Designing an antibody Fv against the B5 domain of phenylalanine--tRNA ligase

The target is the B5 domain of the phenylalanine--tRNA ligase beta subunit from Mesomycoplasma hyopneumoniae: SKKTFLDLNYNELKEILGLELSQEDISKTNLILEKIGYNFDNTSFSPPFYRVDIEFFADYAADFLRFYGLEKLKD

The starting binder is an antibody Fv: VH: EVQLVQSGAEVKKPGASVKVSCKASGYTFTRLPIHWVRQAPGQGLEWIGGIRPSDGETKYRRKFQGRVTMTADTSTSTVYMELSSLRSEDTAVYYCTRGFASSFYSPFFYWGQGTLVTVSS VL: DVQVTQSPSSLSASVGDRVTITCRSSQSLLDSDGKNYLSWYLHKPGKAPQLLIYGASNRASGVPDRFSGSGSGTDFTLTISSLQPEDFATYYCLQFYDDVHTFGQGTKVEIK

Computed backbone of the complex, before any changes:
Amino acid sequence: SKKTFLDLNYNELKEILGLELSQEDISKTNLILEKIGYNFDNTSFSPPFYRVDIEFFADYAADFLRFYGLEKLKD
Amino acid sequence: EVQLVQSGAEVKKPGASVKVSCKASGYTFTRLPIHWVRQAPGQGLEWIGGIRPSDGETKYRRKFQGRVTMTADTSTSTVYMELSSLRSEDTAVYYCTRGFASSFYSPFFYWGQGTLVTVSS
Amino acid sequence: DVQVTQSPSSLSASVGDRVTITCRSSQSLLDSDGKNYLSWYLHKPGKAPQLLIYGASNRASGVPDRFSGSGSGTDFTLTISSLQPEDFATYYCLQFYDDVHTFGQGTKVEIK
């Protein structure tokens, strides 16, 4: 089966979410996303194979916000 | 930074062929399709087709099937669009463009600078 | 093929005006996951087209917040909330739902 790749742009992520995200914020949240099946490199990412609803960059941004928000609530 | 750099302007006679190149940089070339869009003078934008370099799969608008061939050279990260049997109505600016997904079903985020092809007798 | 039709074909407006442009598709562009396969572009003579909106309503990176998209299925709208001098351009919608992609015929926005 072919691997699905989507373009990765962290400036777009910050714009969509309206948040000032540090490199650490992004890395921490992406590490959590990797545990559920995301794969990242410098220019692209692959969503989990079972997430057929991750089709646009905005879909990744929504997942990012969910896990980023949950981590902030634990503080 | 993602860049798409196209070959220079071409002047052709009716019946000839033209081959326009699009050199990609700043990403993994084989992962994402490159598409071609043109605009004839006084006309709107027109999608021609696209190619995914990883497997060579192409999609062409029916209007162009039989006259267009898209190829990819992974060693130079370059896509070529060849349009044959040129007519005056093929005079246009031709753009290469790239989406943001490995699927052909993607909007066009990055664009080349455009290549003017003039077909005149 | 899926056809998309824009309205109006052209318009004249003043700086500061609210501008709306519509795009109607011959088939629904909404997929089973709730995504609309429609995008909006700005195009100025001598420059490459610029993506403004994707997925009907998602603003692309670097696009000012005066641009917004709405609609679903077959009817879509691009809105410029307060027209600026640099917004003088031709605007296109693009459907990318099926194997081929189809641009609307364009809407030319002229500044009075």
């Amino acid at each position: 089966s072919k691997k699905t790749f989507l373009d990765l742009n962290y400036n777009e992520l910050k714009e969509i979410l309206g948040l000032e995200l540090s490199q650490e914020d992004i890395s921490k949240t992406n590490l959590i996303l990797e545990k559920i099946g995301y794969n990242f490199d410098n220019t692209s990412f692959s969503p989990p194979f079972y997430r057929v609803d991750i089709e646009f960059f905005a879909d990744y941004a929504a997942d990012f916000l969910r896990f980023y928000g949950l981590e902030k609530l634990k503080d | 930074e993602v860049q798409l750099v196209q070959s220079g302007a071409e002047v052709k006679k009716p019946g000839a062929s033209v081959k326009v190149s699009c050199k990609a940089s700043g990403y993994t070339f084989t992962r994402l399709p490159i598409h071609w869009v043109r605009q004839a003078p006084g006309q709107g934008l027109e999608w021609i087709g696209g190619i995914r370099p990883s497997d060579g799969e192409t999609k062409y608008r029916r209007k162009f099937q039989g006259r267009v061939t898209m190829t990819a050279d992974t060693s130079t990260s370059t896509v070529y669009m060849e349009l044959s049997s040129l007519r005056s109505e093929d005079t246009a600016v031709y753009y290469c463009t790239r989406g943001f997904a490995s699927s052909f079903y993607s909007p066009f985020f990055y664009w080349g600078q455009g290549t003017l092809v003039t077909v005149s007798s | 093929d899926v056809q998309v039709t824009q309205s109006p074909s052209s318009l004249s407006a003043s700086v500061g005006d609210r501008v709306t442009i519509t795009c109607r598709s011959s088939q629904s562009l909404l997929d089973s996951d709730g995504k609309n396969y429609l995008s909006w572009y700005l195009h100025k003579p001598g420059k490459a087209p610029q993506l403004l909106i994707y997925g009907a309503s998602n603003r692309a990176s670097g696009v000012p917040d005066r641009f917004s998209g709405s609609g679903s299925g077959t009817d879509f709208t691009l809105t410029i909330s307060s027209l600026q001098p640099e917004d003088f351009a031709t605007y296109y919608c693009l459907q990318f739902y099926d194997d081929v992609h189809t641009f609307g015929q364009g809407t030319k926005v002229e500044i009075k």

Numbering runs sequentially along each chain shown and follows no antibody scheme. Residues marked heavy or light belong to the binder. All structures and outcomes here come from computation, and none has been measured.

The site has two main parts. The heavy chain meets a target loop running from Lys2 to Asp7, along with nearby Asp41 and Ser44. The light chain covers target Phe56 and Ala58 and their acidic surroundings: Asp53, Glu55, Asp59, and a helix bearing Glu12 and Glu15. Each round tests a mutation against the baseline, the best design so far.

1. Light D31N, in CDR-L1, ranks about level with the starting design. Light Asp31 sits near the like charge of target Glu55, whereas the neutral asparagine makes no lasting contact. Elsewhere, heavy Tyr110 gains a hydrogen bond to target Asn9, and heavy Asp55 loses its salt bridge to target Lys2. These changes may offset each other, and the mutation is not kept.

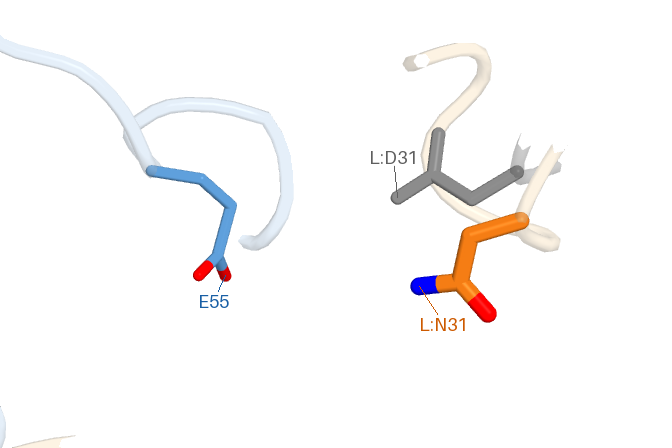
Light D31N is shown beside target Glu55, with the old side chain in gray, the new one in orange and the target in blue. These views use one predicted model apiece and draw its polar contacts as dashes; the description keeps to bonds found in a majority of the models.

2. Heavy L32D, in CDR-H1, ranks lower. The leucine only grazes target Phe5 and Asp7, and the variant cannot be placed reliably, so its contacts are unknown. A carboxylate probably fits poorly between an aromatic ring and another carboxylate. The leucine stays.

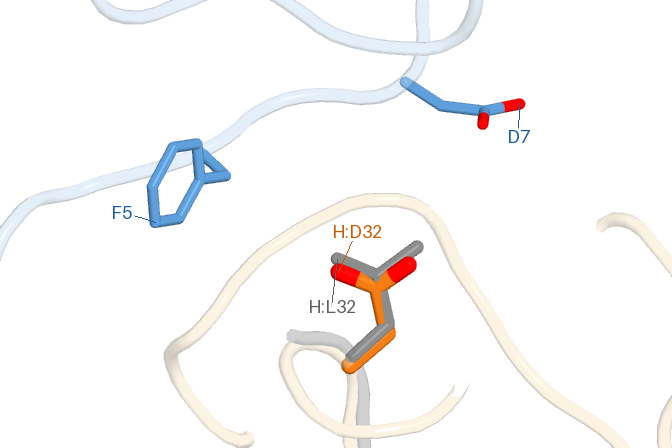
Heavy L32D is laid onto the baseline pose near target Phe5 and Asp7.

3. With light K35D, in CDR-L1, the design ranks worse. Light Lys35 forms a salt bridge with target Asp59, hydrogen-bonds to the backbone of target Asp53 and lies against target Phe56. No dependable pose emerges for the variant. Reversing the charge plausibly turns attraction to this acidic patch into repulsion, and the baseline is unchanged.

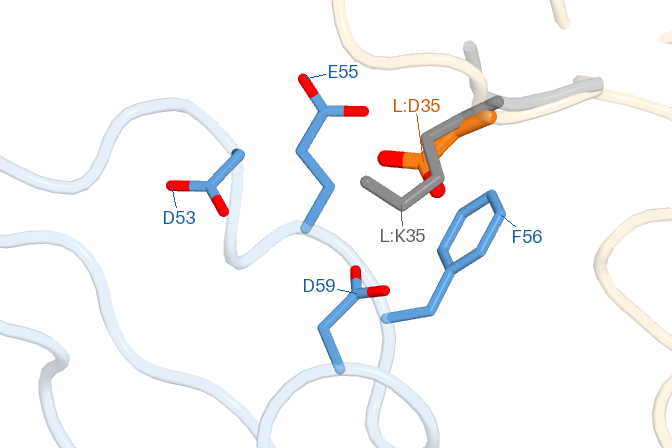
Light K35D is overlaid on the baseline pose with target Asp53, Glu55, Phe56 and Asp59.

4. Light K35N puts a neutral amide at the same position and ranks lower than the baseline. Its placement is also uncertain. Since asparagine adds no negative charge, new repulsion cannot explain both rounds. The likelier common cause is loss of the lysine's positive charge and reach, and the lysine is retained.

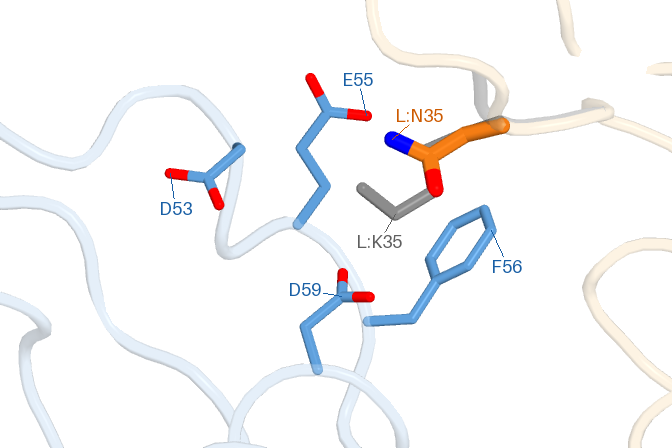
Light K35N is superimposed on the baseline pose among target Asp53, Glu55, Phe56 and Asp59.

5. Light F96V, in CDR-L3, leaves the ranking about the same. The original ring rests against target Phe56, while the shorter valine has no persistent contact with the target. That aromatic contact appears dispensable, but the mutation offers no gain and is set aside.

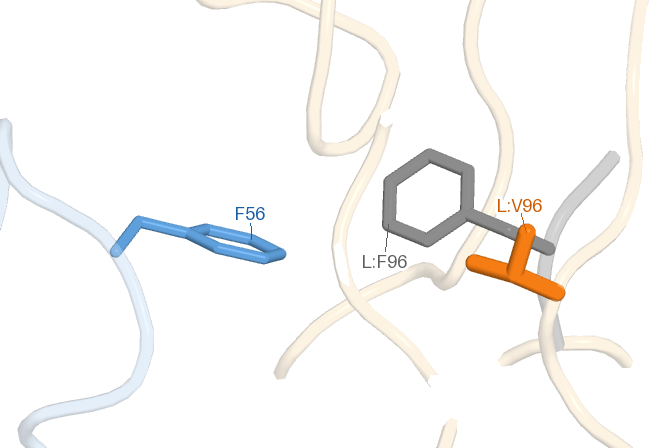
Light F96V is shown with target Phe56.

6. Light F96A trims the same side chain further and ranks much like the baseline. Its contact with target Phe56 disappears, while heavy Pro107 now meets that ring and heavy Ala101 meets target Leu6. CDR-H3 may compensate, although valine is tolerated without these additions. Both rounds suggest that bulk is optional here. The baseline keeps light Phe96.

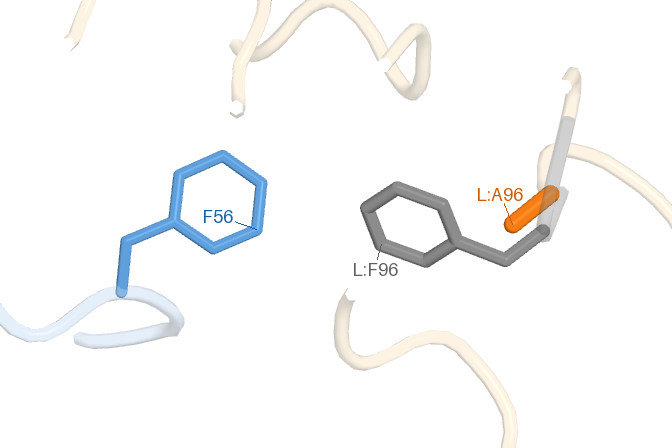
Light F96A appears next to target Phe56.

7. After light R59M, in CDR-L2, the design ranks about where it did. Neither arginine nor methionine steadily engages the target, which may explain why losing this positive charge matters little despite the acidic site. The mutation is not carried forward.

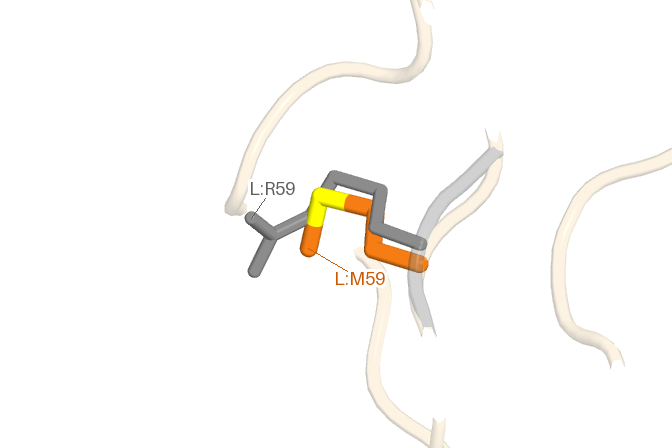
Light R59M is shown with no target residue close enough to draw.

8. Light D33N, in CDR-L1, ranks far higher and becomes the baseline. The aspartate lies against target Asp53 with its charge close to target Glu55. Asparagine preserves that packing and hydrogen-bonds to target Glu55 and the backbone of target Val52. Light Lys35 also settles against target Glu55, while heavy Phe100 loses its packing with target Asp7. The gain probably comes from replacing a repelled acid with a hydrogen-bond donor of similar shape. The same substitution at light position 31 makes no such bonds, which may account for the difference.

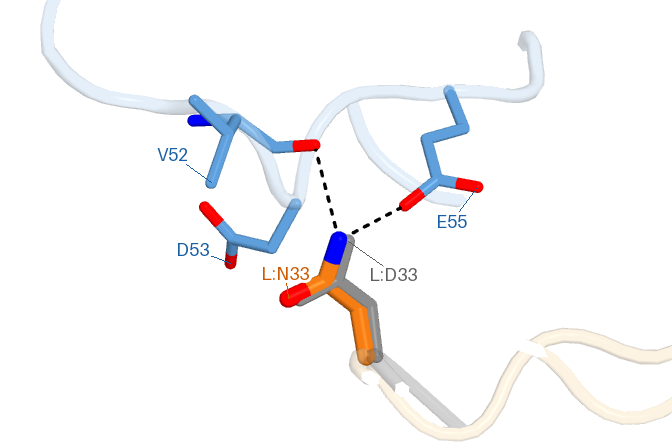
Light D33N is shown with target Val52, Asp53 and Glu55.

9. Light K35N, now made on the new baseline, ranks far worse. Here the lysine lies along target Glu55 and Phe56 while bonding to target Asp59 and the Asp53 backbone. The variant has no trustworthy pose. Removing the neighboring acid apparently does not make the positive charge and long side chain expendable, so the lysine stays.

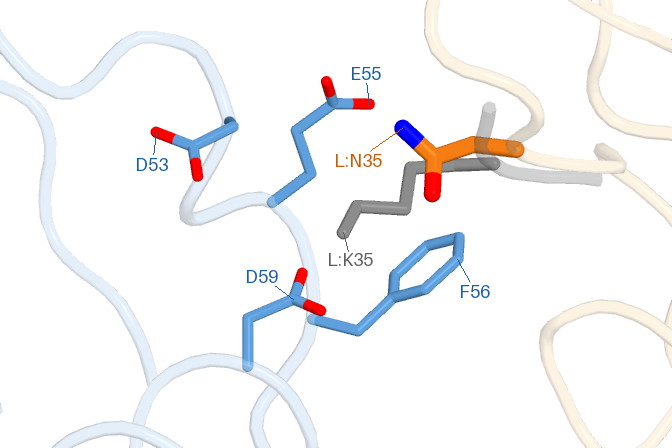
Light K35N is laid onto the baseline pose beside target Asp53, Glu55, Phe56 and Asp59.

10. Light Y37F, in CDR-L1, ranks roughly even with the baseline. Removing the hydroxyl removes a hydrogen bond to target Glu55, but the ring packs against that residue and still meets target Phe56. Target Glu55 also loses its hydrogen bond from light Asn33 and its packing with light Lys35. This hints that the gain in round 8 owes more to charge removal or the backbone bond than to bonding with the glutamate. The tyrosine is kept.

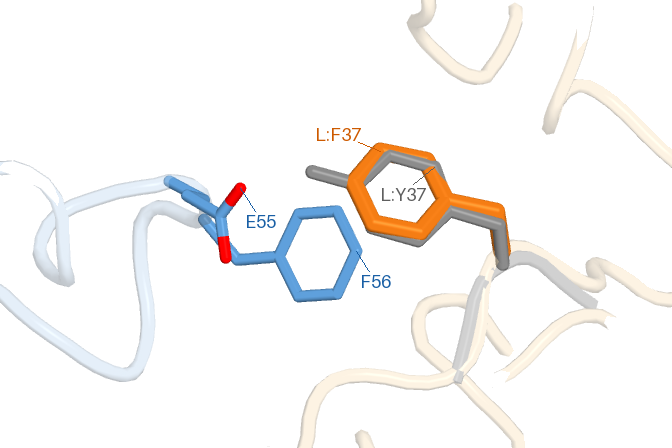
Light Y37F is drawn with target Glu55 and Phe56.

11. Heavy A101M, in CDR-H3, ranks lower. Alanine only brushes target Phe5 and Leu6, whereas methionine packs against target Leu6 and Phe56. Meanwhile heavy Phe100 trades its packing with target Phe56 for target Asp7. The longer side chain may crowd the loop enough to outweigh its new hydrophobic contacts, and it is dropped.

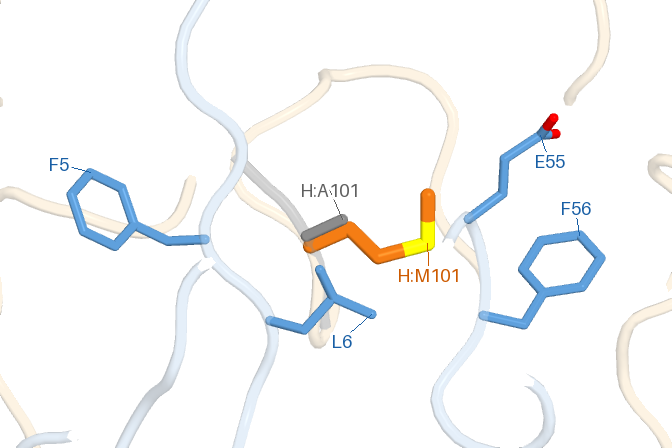
Heavy A101M is shown among target Phe5, Leu6, Glu55 and Phe56.

12. With heavy R31K, in CDR-H1, the design ranks worse. Like arginine, lysine lies against target Phe5, forms a salt bridge with target Asp41 and hydrogen-bonds to target Ser44. Elsewhere, heavy Leu32 meets target Asp7, heavy Tyr110 bonds to target Asn9, and heavy Phe100 leaves target Phe56. These contacts do not clearly explain the result, though arginine's flat guanidinium group may suit the spot better. Arginine remains.

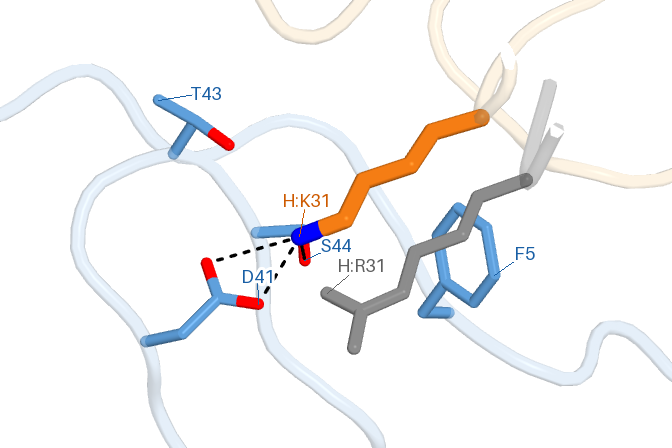
Heavy R31K appears with target Phe5, Asp41, Thr43 and Ser44.

13. Heavy A101F ranks far lower. A rigid ring replaces the methyl group that skims target Phe5 and Leu6, and the resulting pose is too uncertain to interpret. Together with the methionine result, this suggests that there is little room here. The baseline retains alanine.

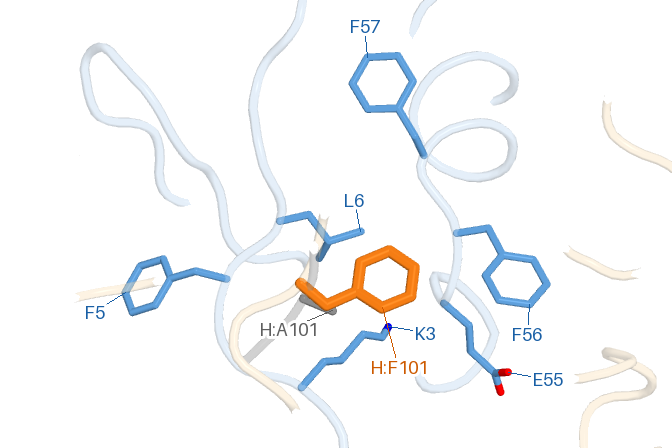
Heavy A101F is shown with target Lys3, Phe5, Leu6, Glu55, Phe56 and Phe57.

14. Heavy Y27N, in CDR-H1, ranks far worse and is discarded. The tyrosine makes only glancing contact with target Thr43, and the variant cannot be positioned with confidence. So slight a contact does not explain so large a drop. The ring may instead support the shape of CDR-H1, as aromatic residues here often do.

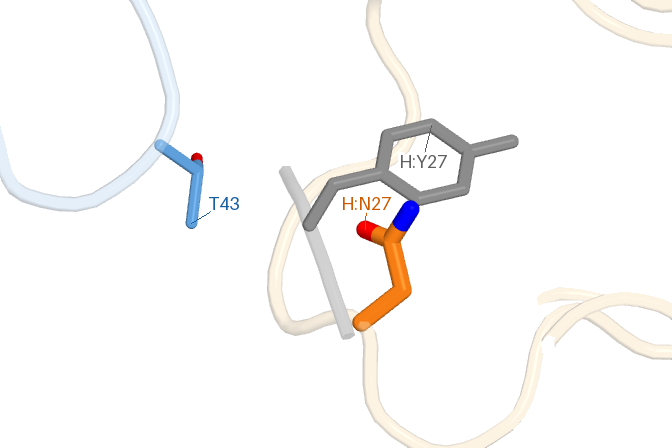
Heavy Y27N is overlaid on the baseline pose near target Thr43.

15. Heavy F100T, in CDR-H3, ranks better and becomes the baseline. Both residues form a backbone hydrogen bond with target Asp7. Threonine gives up the ring's contact with target Phe56 and packs against target Asp7, while heavy Ala101 comes to rest on target Leu6. A smaller, polar side chain may suit the neighboring aspartate and let the two loops fit more closely.

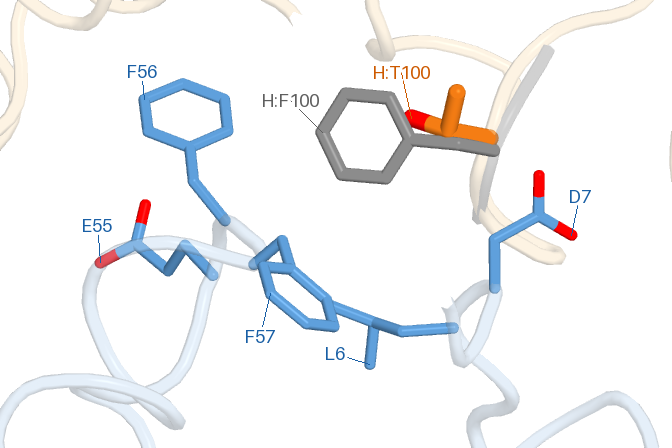
Heavy F100T is drawn with target Leu6, Asp7, Glu55, Phe56 and Phe57.

The best design overall carries light D33N and heavy F100T. It ranks far higher than the start, and its interface is predicted with confidence.

Its sequence is: VH: EVQLVQSGAEVKKPGASVKVSCKASGYTFTRLPIHWVRQAPGQGLEWIGGIRPSDGETKYRRKFQGRVTMTADTSTSTVYMELSSLRSEDTAVYYCTRGTASSFYSPFFYWGQGTLVTVSS VL: DVQVTQSPSSLSASVGDRVTITCRSSQSLLDSNGKNYLSWYLHKPGKAPQLLIYGASNRASGVPDRFSGSGSGTDFTLTISSLQPEDFATYYCLQFYDDVHTFGQGTKVEIK

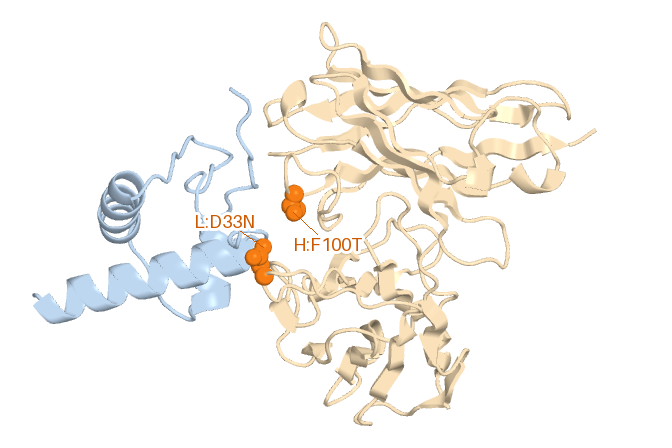
The whole final complex is shown with the target in pale blue, the binder in pale orange and the side chains that differ from the start as orange spheres.

At the target's acidic patch, the predictions favor a neutral amide at light position 33 and a long, positive side chain at light position 35, where lysine reaches target Asp59. Light Tyr54, Asn58, Ser61 and Gly62 extend the modelled interface over target Ala58, Glu12 and Glu15, although no round tests them. The hydroxyl of light Tyr37 and the ring of light Phe96 each appear optional.

Along the target loop from Phe5 to Asp7, the predictions favor compact side chains in CDR-H3: threonine at heavy position 100 and alanine at 101, with heavy Thr100 and Ser102 pairing with the target backbone. In CDR-H1 they favor arginine over lysine at heavy position 31, and retention of heavy Tyr27. They disfavor acids at light positions 33 and 35 and heavy position 32, a short neutral replacement for light Lys35, and bulk at heavy position 101.